The target is an odorant binding protein from Ditrysia: MTRQQLKNSGKLMKKSCMPKNDVTEDDVGQIEQGKFLENRNVMCYIACIYTMTQVVKNNKLSYDAVIKQVDVMFPAEMRDAVKAAATYCKDVAKKYKDLCEASYWTAKCMYDFDAVNFVFP

The starting binder is a nanobody: QVQLQESGGGLVQAGGSLRLSCAASGNTSIIYTMGWYRQAPGKEREFVAAISDKGRTPYADSVKGRFTISRDNAKNTVYLQMNSLKPEDTAVYYCASLSNGYWGQGTQVTVSS

Here is the predicted structure of the unmutated complex.
């Protein structure tokens, strides 16, 4: 995908996941800029996005699925940076039984690794 | 535009050590996360290690505990300390600026038994 195509795809997923998780734009609109509210609805919104990108397997985040989906979804020039962040954060999800919490803390870890290259709808 | 130049490769016996350097020049203000990759003959290029501008360092499982990536931002240089080298570490090692796709020319590392 191009960067614009990735952004447009993100808008569609956001439109699906926001009403499912009872969140507003104020709740989730600045996740890409590092605003991670510690709110369960926000955490489940993030899990909803990851589910729609097919990186959730058997109700758990899958590192192998993340690496595979980066090649499908991201522009070639972004893939190495996103994979490095995913590799840095690959064990975060193991600390949580709950998918919403696992997704939230994994996304926050990826932001904290490299905020410049972090994208999230 | 950014130019990346690797150095420090060579021939070393198994169990030995090498330190690779990657010097960045040009418009270094656009450099954030830097990485090391390697490509052995007949294989795809593989990830070795990266370092973010905040010093966070992911490693491939195959090198974890043996290799250490570091950076000196004043010198615009990234290092790869390679200890306990094995013949399977033999490859051309490439430095990369991950966000913008700049790559060095590569430096050969050969580990003999």
């Amino acid at each position: 995908m191009t960067r614009q195509q990735l952004k447009n795809s993100g808008k569609l997923m956001k439109k699906s996941c926001m009403p499912k998780n009872d969140v507003t734009e104020d709740d989730v609109g600045q996740i890409e800029q590092g605003k991670f509210l510690e709110n369960r609805n926000v955490m489940c919104y993030i899990a909803c996005i990851y589910t729609m990108t097919q990186v959730v397997k058997n109700n758990k985040l899958s590192y192998d699925a993340v690496i595979k989906q980066v090649d499908v979804m991201f522009p070639a020039e972004m893939r190495d940076a996103v994979k490095a962040a995913a590799t840095y954060c690959k064990d975060v999800a193991k600390k949580y039984k709950d998918l919403c919490e696992a997704s939230y803390w994994t996304a926050k870890c990826m932001y904290d690794f490299d905020a410049v290259n972090f994208v999230f709808p | 535009q950014v130019q990346l130049q690797e150095s420090g490769g060579g021939l070393v016996q198994a169990g030995g050590s090498l330190r690779l350097s990657c010097a960045a020049s040009g418009n270094t203000s656009i450099i954030y996360t830097m990485g090391w990759y390697r490509q052995a003959p007949g294989k795809e290029r593989e990830f070795v290690a990266a370092i973010s501008d905040k010093g966070r360092t992911p490693y491939a499982d195959s090198v974890k505990g043996r290799f250490t990536i570091s950076r000196d931002n004043a010198k615009n240089t990234v290092y790869l300390q390679m200890n306990s080298l094995k013949p399977e570490d033999t490859a051309v090692y490439y430095c990369a600026s991950l966000s913008n796709g700049y790559w060095g020319q590569g430096t050969q590392v050969t580990v003999s038994s």

The site spans the target's helical residues Glu77, Asp80, Ala81, Ala84, Thr87, Tyr88, Lys90, Asp112 and Phe113, and loop residues Asp114, Val116 and Asn117. Numbering is sequential along each chain, not by an antibody scheme.

All structures are computed, and every verdict on binding comes from prediction, not measurement. Each round substitutes nanobody residues in the parent, the best design so far.

## Round 1

Problem: Arg56 in CDR2 touches the target's Tyr88, Asp112 and Phe113, hydrogen-bonding to Asp112's backbone. Leu98 in CDR3 rests on target Asp80 and Ala81. What do Arg56→Lys and Leu98→Pro do?

Solution: The variant ranks far worse, with no reliable pose. Proline may distort CDR3, though neither substitution is isolated.

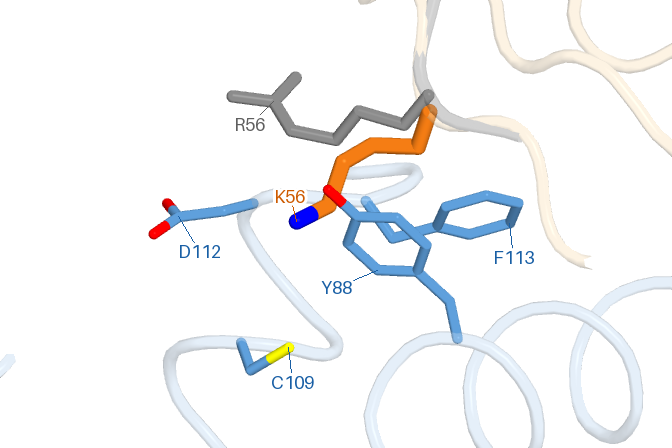
Arg56→Lys overlaid on the parent's pose near target Tyr88, Asp112 and Phe113 (old side chain gray, new orange, target blue). Throughout, dashed lines are the polar contacts of just the one model drawn; the description keeps to bonds found in a majority of the models.

## Round 2

Problem: CDR2's Ser52 lies against target Phe113, which Arg56 also touches. How does Ser52→Asn with Arg56→Lys fare?

Solution: It is predicted to bind better and becomes the parent. Asn52's amide adds a hydrogen bond to Phe113's backbone, a plausible reason. Lys56 keeps Tyr88 and Phe113, while nanobody Lys54 takes over bonding to Asp112's backbone. Hydrogen bonds to target Asp114 and Asn117 disappear.

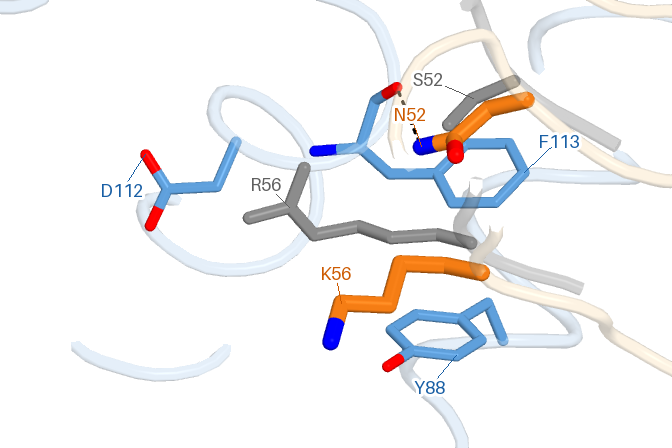
Ser52→Asn and Arg56→Lys with target Tyr88, Asp112 and Phe113.

## Round 3

Problem: Pro58 in CDR2 contacts target Ala84, Thr87, Tyr88 and Phe113, while CDR3's Gly101 has no steady partner. What follows from Pro58→Ala and Gly101→Asp?

Solution: The pair ranks better and is carried forward. Ala58 keeps only Thr87 and Tyr88, and Asp101 reaches target Glu77, despite Asp80's like charge nearby. Lys54's bond goes, but framework Tyr37 hydrogen-bonds to Asp80's backbone and Trp103 packs against that residue, suggesting better seating.

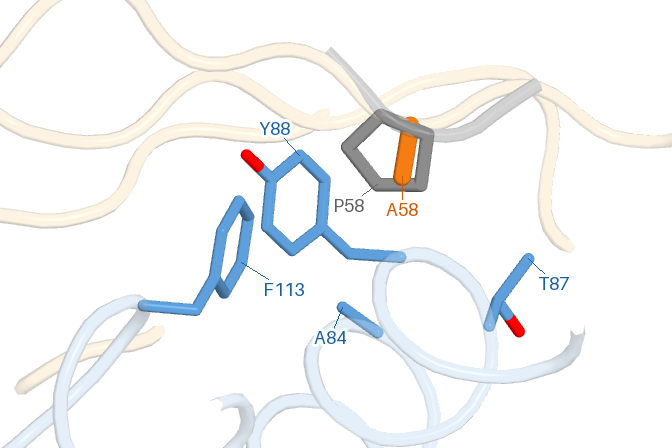
Pro58→Ala with target Ala84, Thr87, Tyr88 and Phe113.

## Round 4

Problem: Asn52 bonds to target Phe113's backbone, and Leu98 meets Asp80 and Ala81. What about Asn52→Glu with Leu98→Met?

Solution: Predicted binding is far worse, and no dependable pose emerges. Glutamate lacks the amide's hydrogen-bond donor, which may matter.

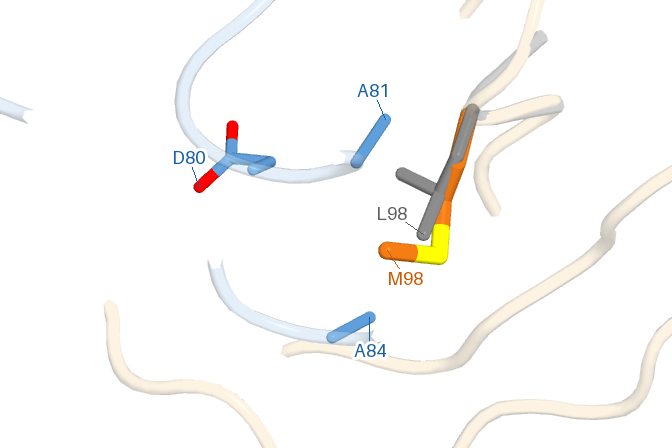
Leu98→Met overlaid on the parent's pose near target Asp80, Ala81 and Ala84.

## Round 5

Problem: Thr33 in CDR1 touches target Phe113, and Ala58 touches Thr87 and Tyr88. How do Thr33→Phe and Ala58→Leu compare?

Solution: They rank far worse, leaving the pose uncertain. Either larger side chain could crowd the interface.

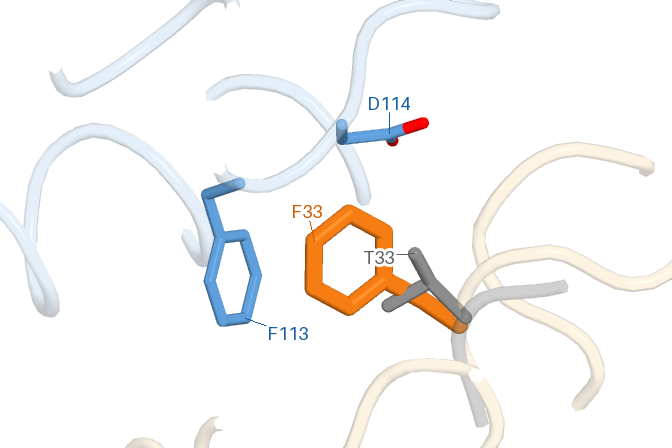
Thr33→Phe overlaid on the parent's pose near target Phe113 and Asp114.

## Round 6

Problem: In CDR3, Leu98 contacts target Asp80 and Ala81, and Ser99 grazes Asp114, Val116 and Asn117. What happens with Leu98→Ala and Ser99→Tyr?

Solution: This design is predicted to bind far worse and cannot be placed confidently. Lost leucine packing or tyrosine's bulk could be responsible.

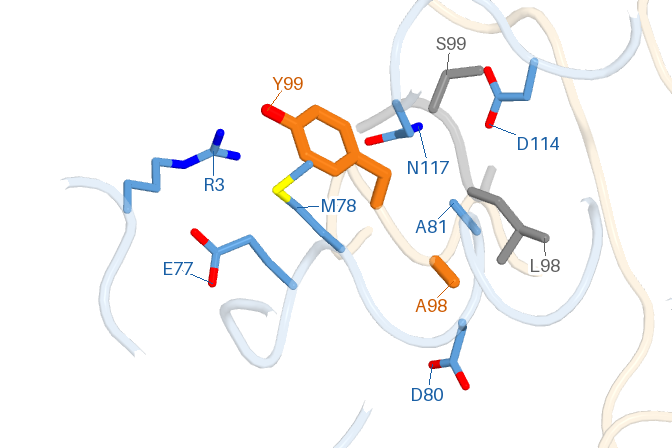
Leu98→Ala and Ser99→Tyr overlaid on the parent's pose near target Asp80, Ala81, Asp114 and Asn117.

## Round 7

Problem: CDR1's Tyr32 leans on target Val116, and Asp101 meets Glu77 near Asp80. Where do Tyr32→Lys and Asp101→Ser lead?

Solution: The variant ranks better and replaces the parent. Lys32 only brushes Val116, while Ser101 keeps Glu77. Removing a negative charge beside acidic residues probably helps, although lysine may contribute too.

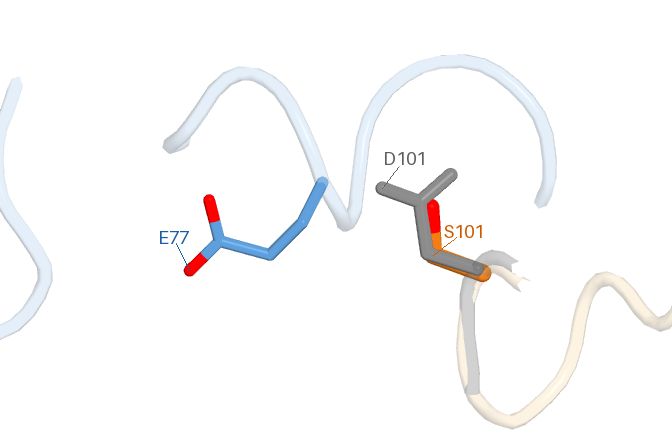
Asp101→Ser with target Glu77.

## Round 8

Problem: Ala58 contacts target Thr87 and Tyr88, and neighboring Tyr59 skims Thr87. What do Ala58→Pro and Tyr59→Phe bring?

Solution: Worse predicted binding. Pro58 regains Ala84 and Phe113, Lys54's bond returns, and Phe59 still skims Thr87. However, nanobody Phe47, Ser99 and Trp103 lose their packing on Thr87, Val116 and Asp80 respectively, so local gains seem to cost contact elsewhere.

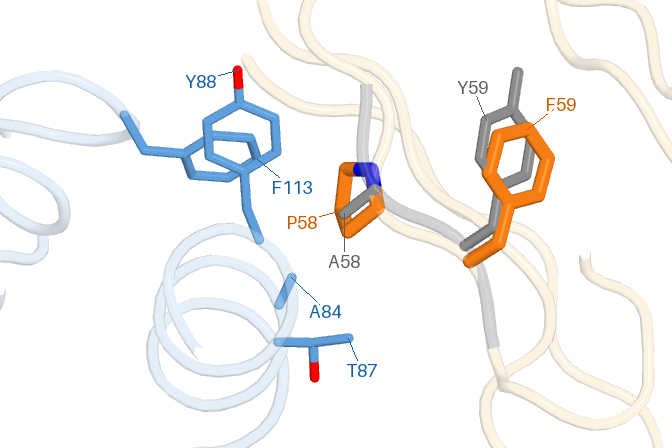
Ala58→Pro and Tyr59→Phe with target Ala84, Thr87, Tyr88 and Phe113.

## Round 9

Problem: Asn52 bonds to target Phe113, and Leu98 now rests on Ala81. What is the effect of Asn52→Phe with Leu98→Ile?

Solution: The design ranks far worse, without a trustworthy pose. Phenylalanine adds bulk and cannot make asparagine's hydrogen bond, a possible cause.

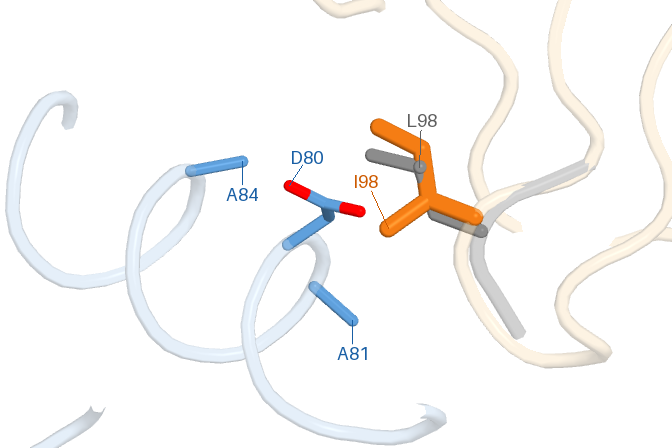
Leu98→Ile overlaid on the parent's pose near target Asp80, Ala81 and Ala84.

## Round 10

Problem: CDR2's Ala50 scarcely reaches target Ala84 and Phe113, while Leu98 touches Ala81. How does Ala50→Val with Leu98→Ile do?

Solution: It is predicted to bind worse. Val50 packs against both neighbors and Ile98 keeps Ala81, but Ser99 and Ser101 stop packing on target Val116 and Glu77, perhaps because CDR3 shifts. Since Ile98 permits a pose here, Phe52 looks the likelier culprit in round 9.

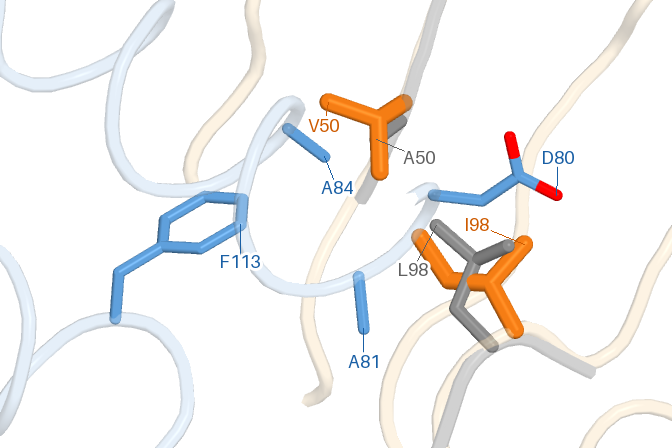
Ala50→Val and Leu98→Ile with target Asp80, Ala81, Ala84 and Phe113.

## Round 11

Problem: Thr33 touches target Phe113, and Ser99 packs against Val116 with a backbone hydrogen bond to Asn117. What comes of Thr33→Ile and Ser99→Asn?

Solution: The ranking is about level, so the parent stays. Ile33 adds target Asp114, but Asn99 only grazes Asn117, and Ser101 and Trp103 lose their packing. Gains and losses may cancel.

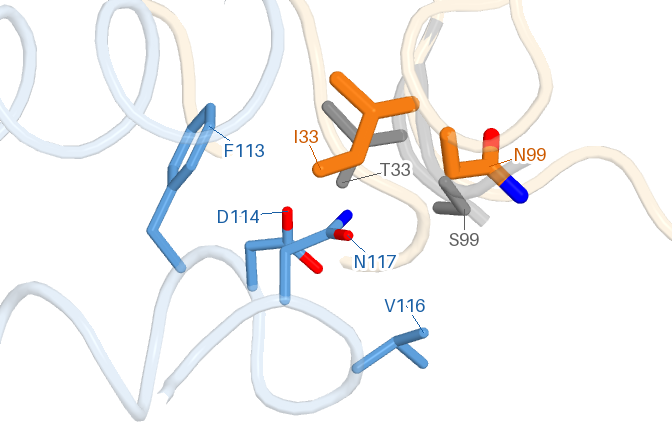
Thr33→Ile and Ser99→Asn with target Phe113, Asp114, Val116 and Asn117.

## Round 12

Problem: Asn52 bonds to target Phe113's backbone, and Ser101 touches Glu77. What about Asn52→Asp and Ser101→Glu?

Solution: They rank far worse, with no credible pose. Both bring negative charge to an acidic surface. Because an earlier parent tolerates Asp101, losing the amide at 52 may matter more.

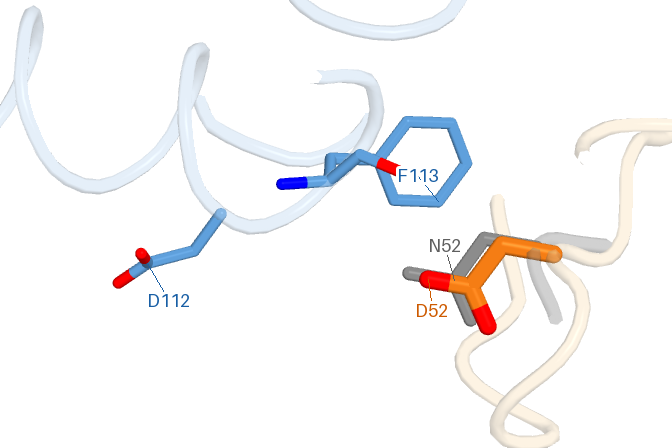
Asn52→Asp overlaid on the parent's pose near target Asp112 and Phe113.

## Round 13

Problem: In CDR1, Ile30 has no steady partner and Thr33 contacts target Phe113. What do Ile30→Ser and Thr33→Ser change?

Solution: The variant is predicted to bind worse. Ser30 remains out of steady contact, and Ser33 merely brushes Phe113 and Asp114. Threonine's methyl group probably supplies useful packing.

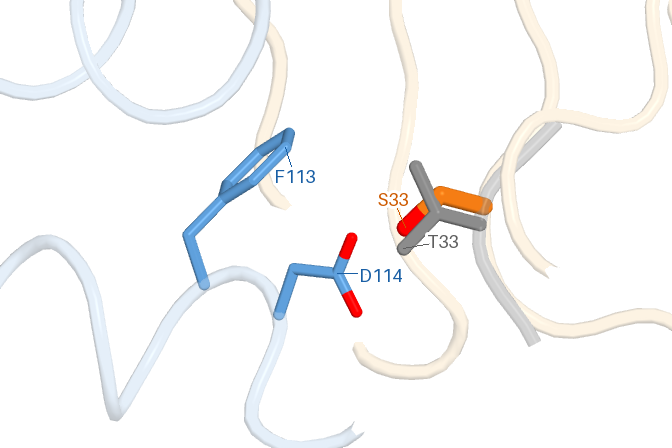
Thr33→Ser with target Phe113 and Asp114.

## Round 14

Problem: Ser99 engages target Val116 and Asn117, and Ser101 meets Glu77. How do Ser99→Ile and Ser101→His fare?

Solution: This pair ranks worse. His101 keeps Glu77 and hydrogen-bonds to its backbone, but Ile99 holds only Val116, and Trp103 leaves target Asp80. The losses apparently outweigh the new bond.

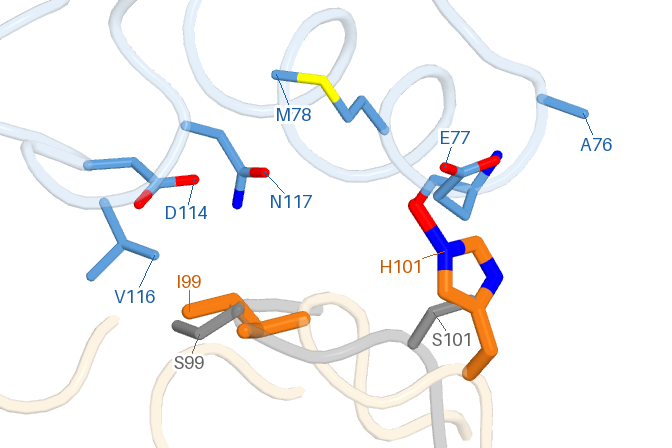
Ser99→Ile and Ser101→His with target Glu77, Val116 and Asn117.

## Round 15

Problem: Ala50 lies just within reach of target Ala84 and Phe113, and Leu98 contacts Ala81. What follows from Ala50→Gly and Leu98→Phe?

Solution: Predicted binding is far worse, and the pose is unresolved. Glycine may loosen CDR2, or the ring may fit poorly against Ala81.

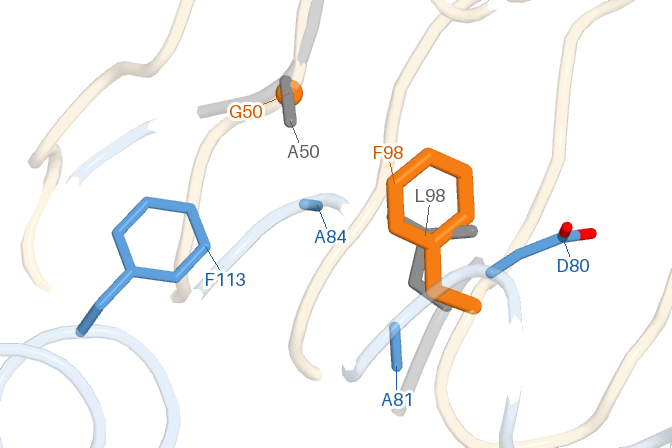
Ala50→Gly and Leu98→Phe overlaid on the parent's pose near target Asp80, Ala81, Ala84 and Phe113.

## Round 16

Problem: Ala58 touches target Thr87 and Tyr88, and Ser101 touches Glu77. What happens with Ala58→Gly and Ser101→Phe?

Solution: The variant ranks far worse and has no convincing pose. Glycine removes a packing methyl and phenylalanine brings a greasy ring to charged surroundings, so either could hurt.

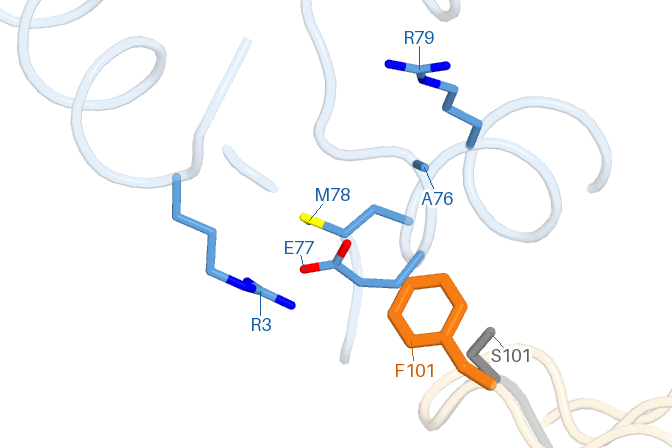
Ser101→Phe overlaid on the parent's pose near target Ala76, Glu77, Met78 and Arg79.

## What the target wants

The best design comes from round 7 and carries Tyr32→Lys, Ser52→Asn, Arg56→Lys, Pro58→Ala and Gly101→Ser. It ranks far better than the start, with a confidently predicted interface: QVQLQESGGGLVQAGGSLRLSCAASGNTSIIKTMGWYRQAPGKEREFVAAINDKGKTAYADSVKGRFTISRDNAKNTVYLQMNSLKPEDTAVYYCASLSNSYWGQGTQVTVSS

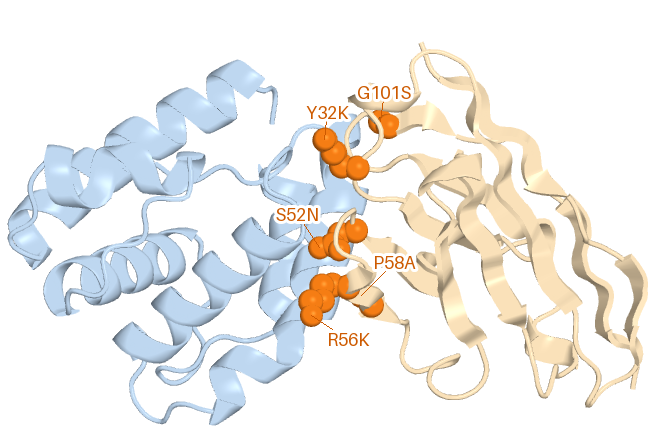
The final complex, target pale blue and nanobody pale orange, with changed side chains as orange spheres.

Around target Phe113, Tyr88 and Thr87, the predictions favor modestly sized Thr33, an amide at 52 for backbone bonding, lysine's long chain at 56, and compact Ala58. In CDR3 they favor leucine at 98 against target Ala81, and small, neutral serines at 99 and 101 against Val116, Asn117 and Glu77.

The framework matters too. Nanobody Tyr37 and Trp103 pack against target Asp80, and Phe47 against Ala84 and Thr87. Arg45 and Asp61 form salt bridges with target Asp80 and Lys90 respectively.

The predictions discourage acids at 52 or 101, new aromatic rings at 33, 52, 98, 99 or 101, glycine at 50 or 58, and local packing gained at the expense of contacts elsewhere. Because substitutions come in pairs, each single preference remains an inference.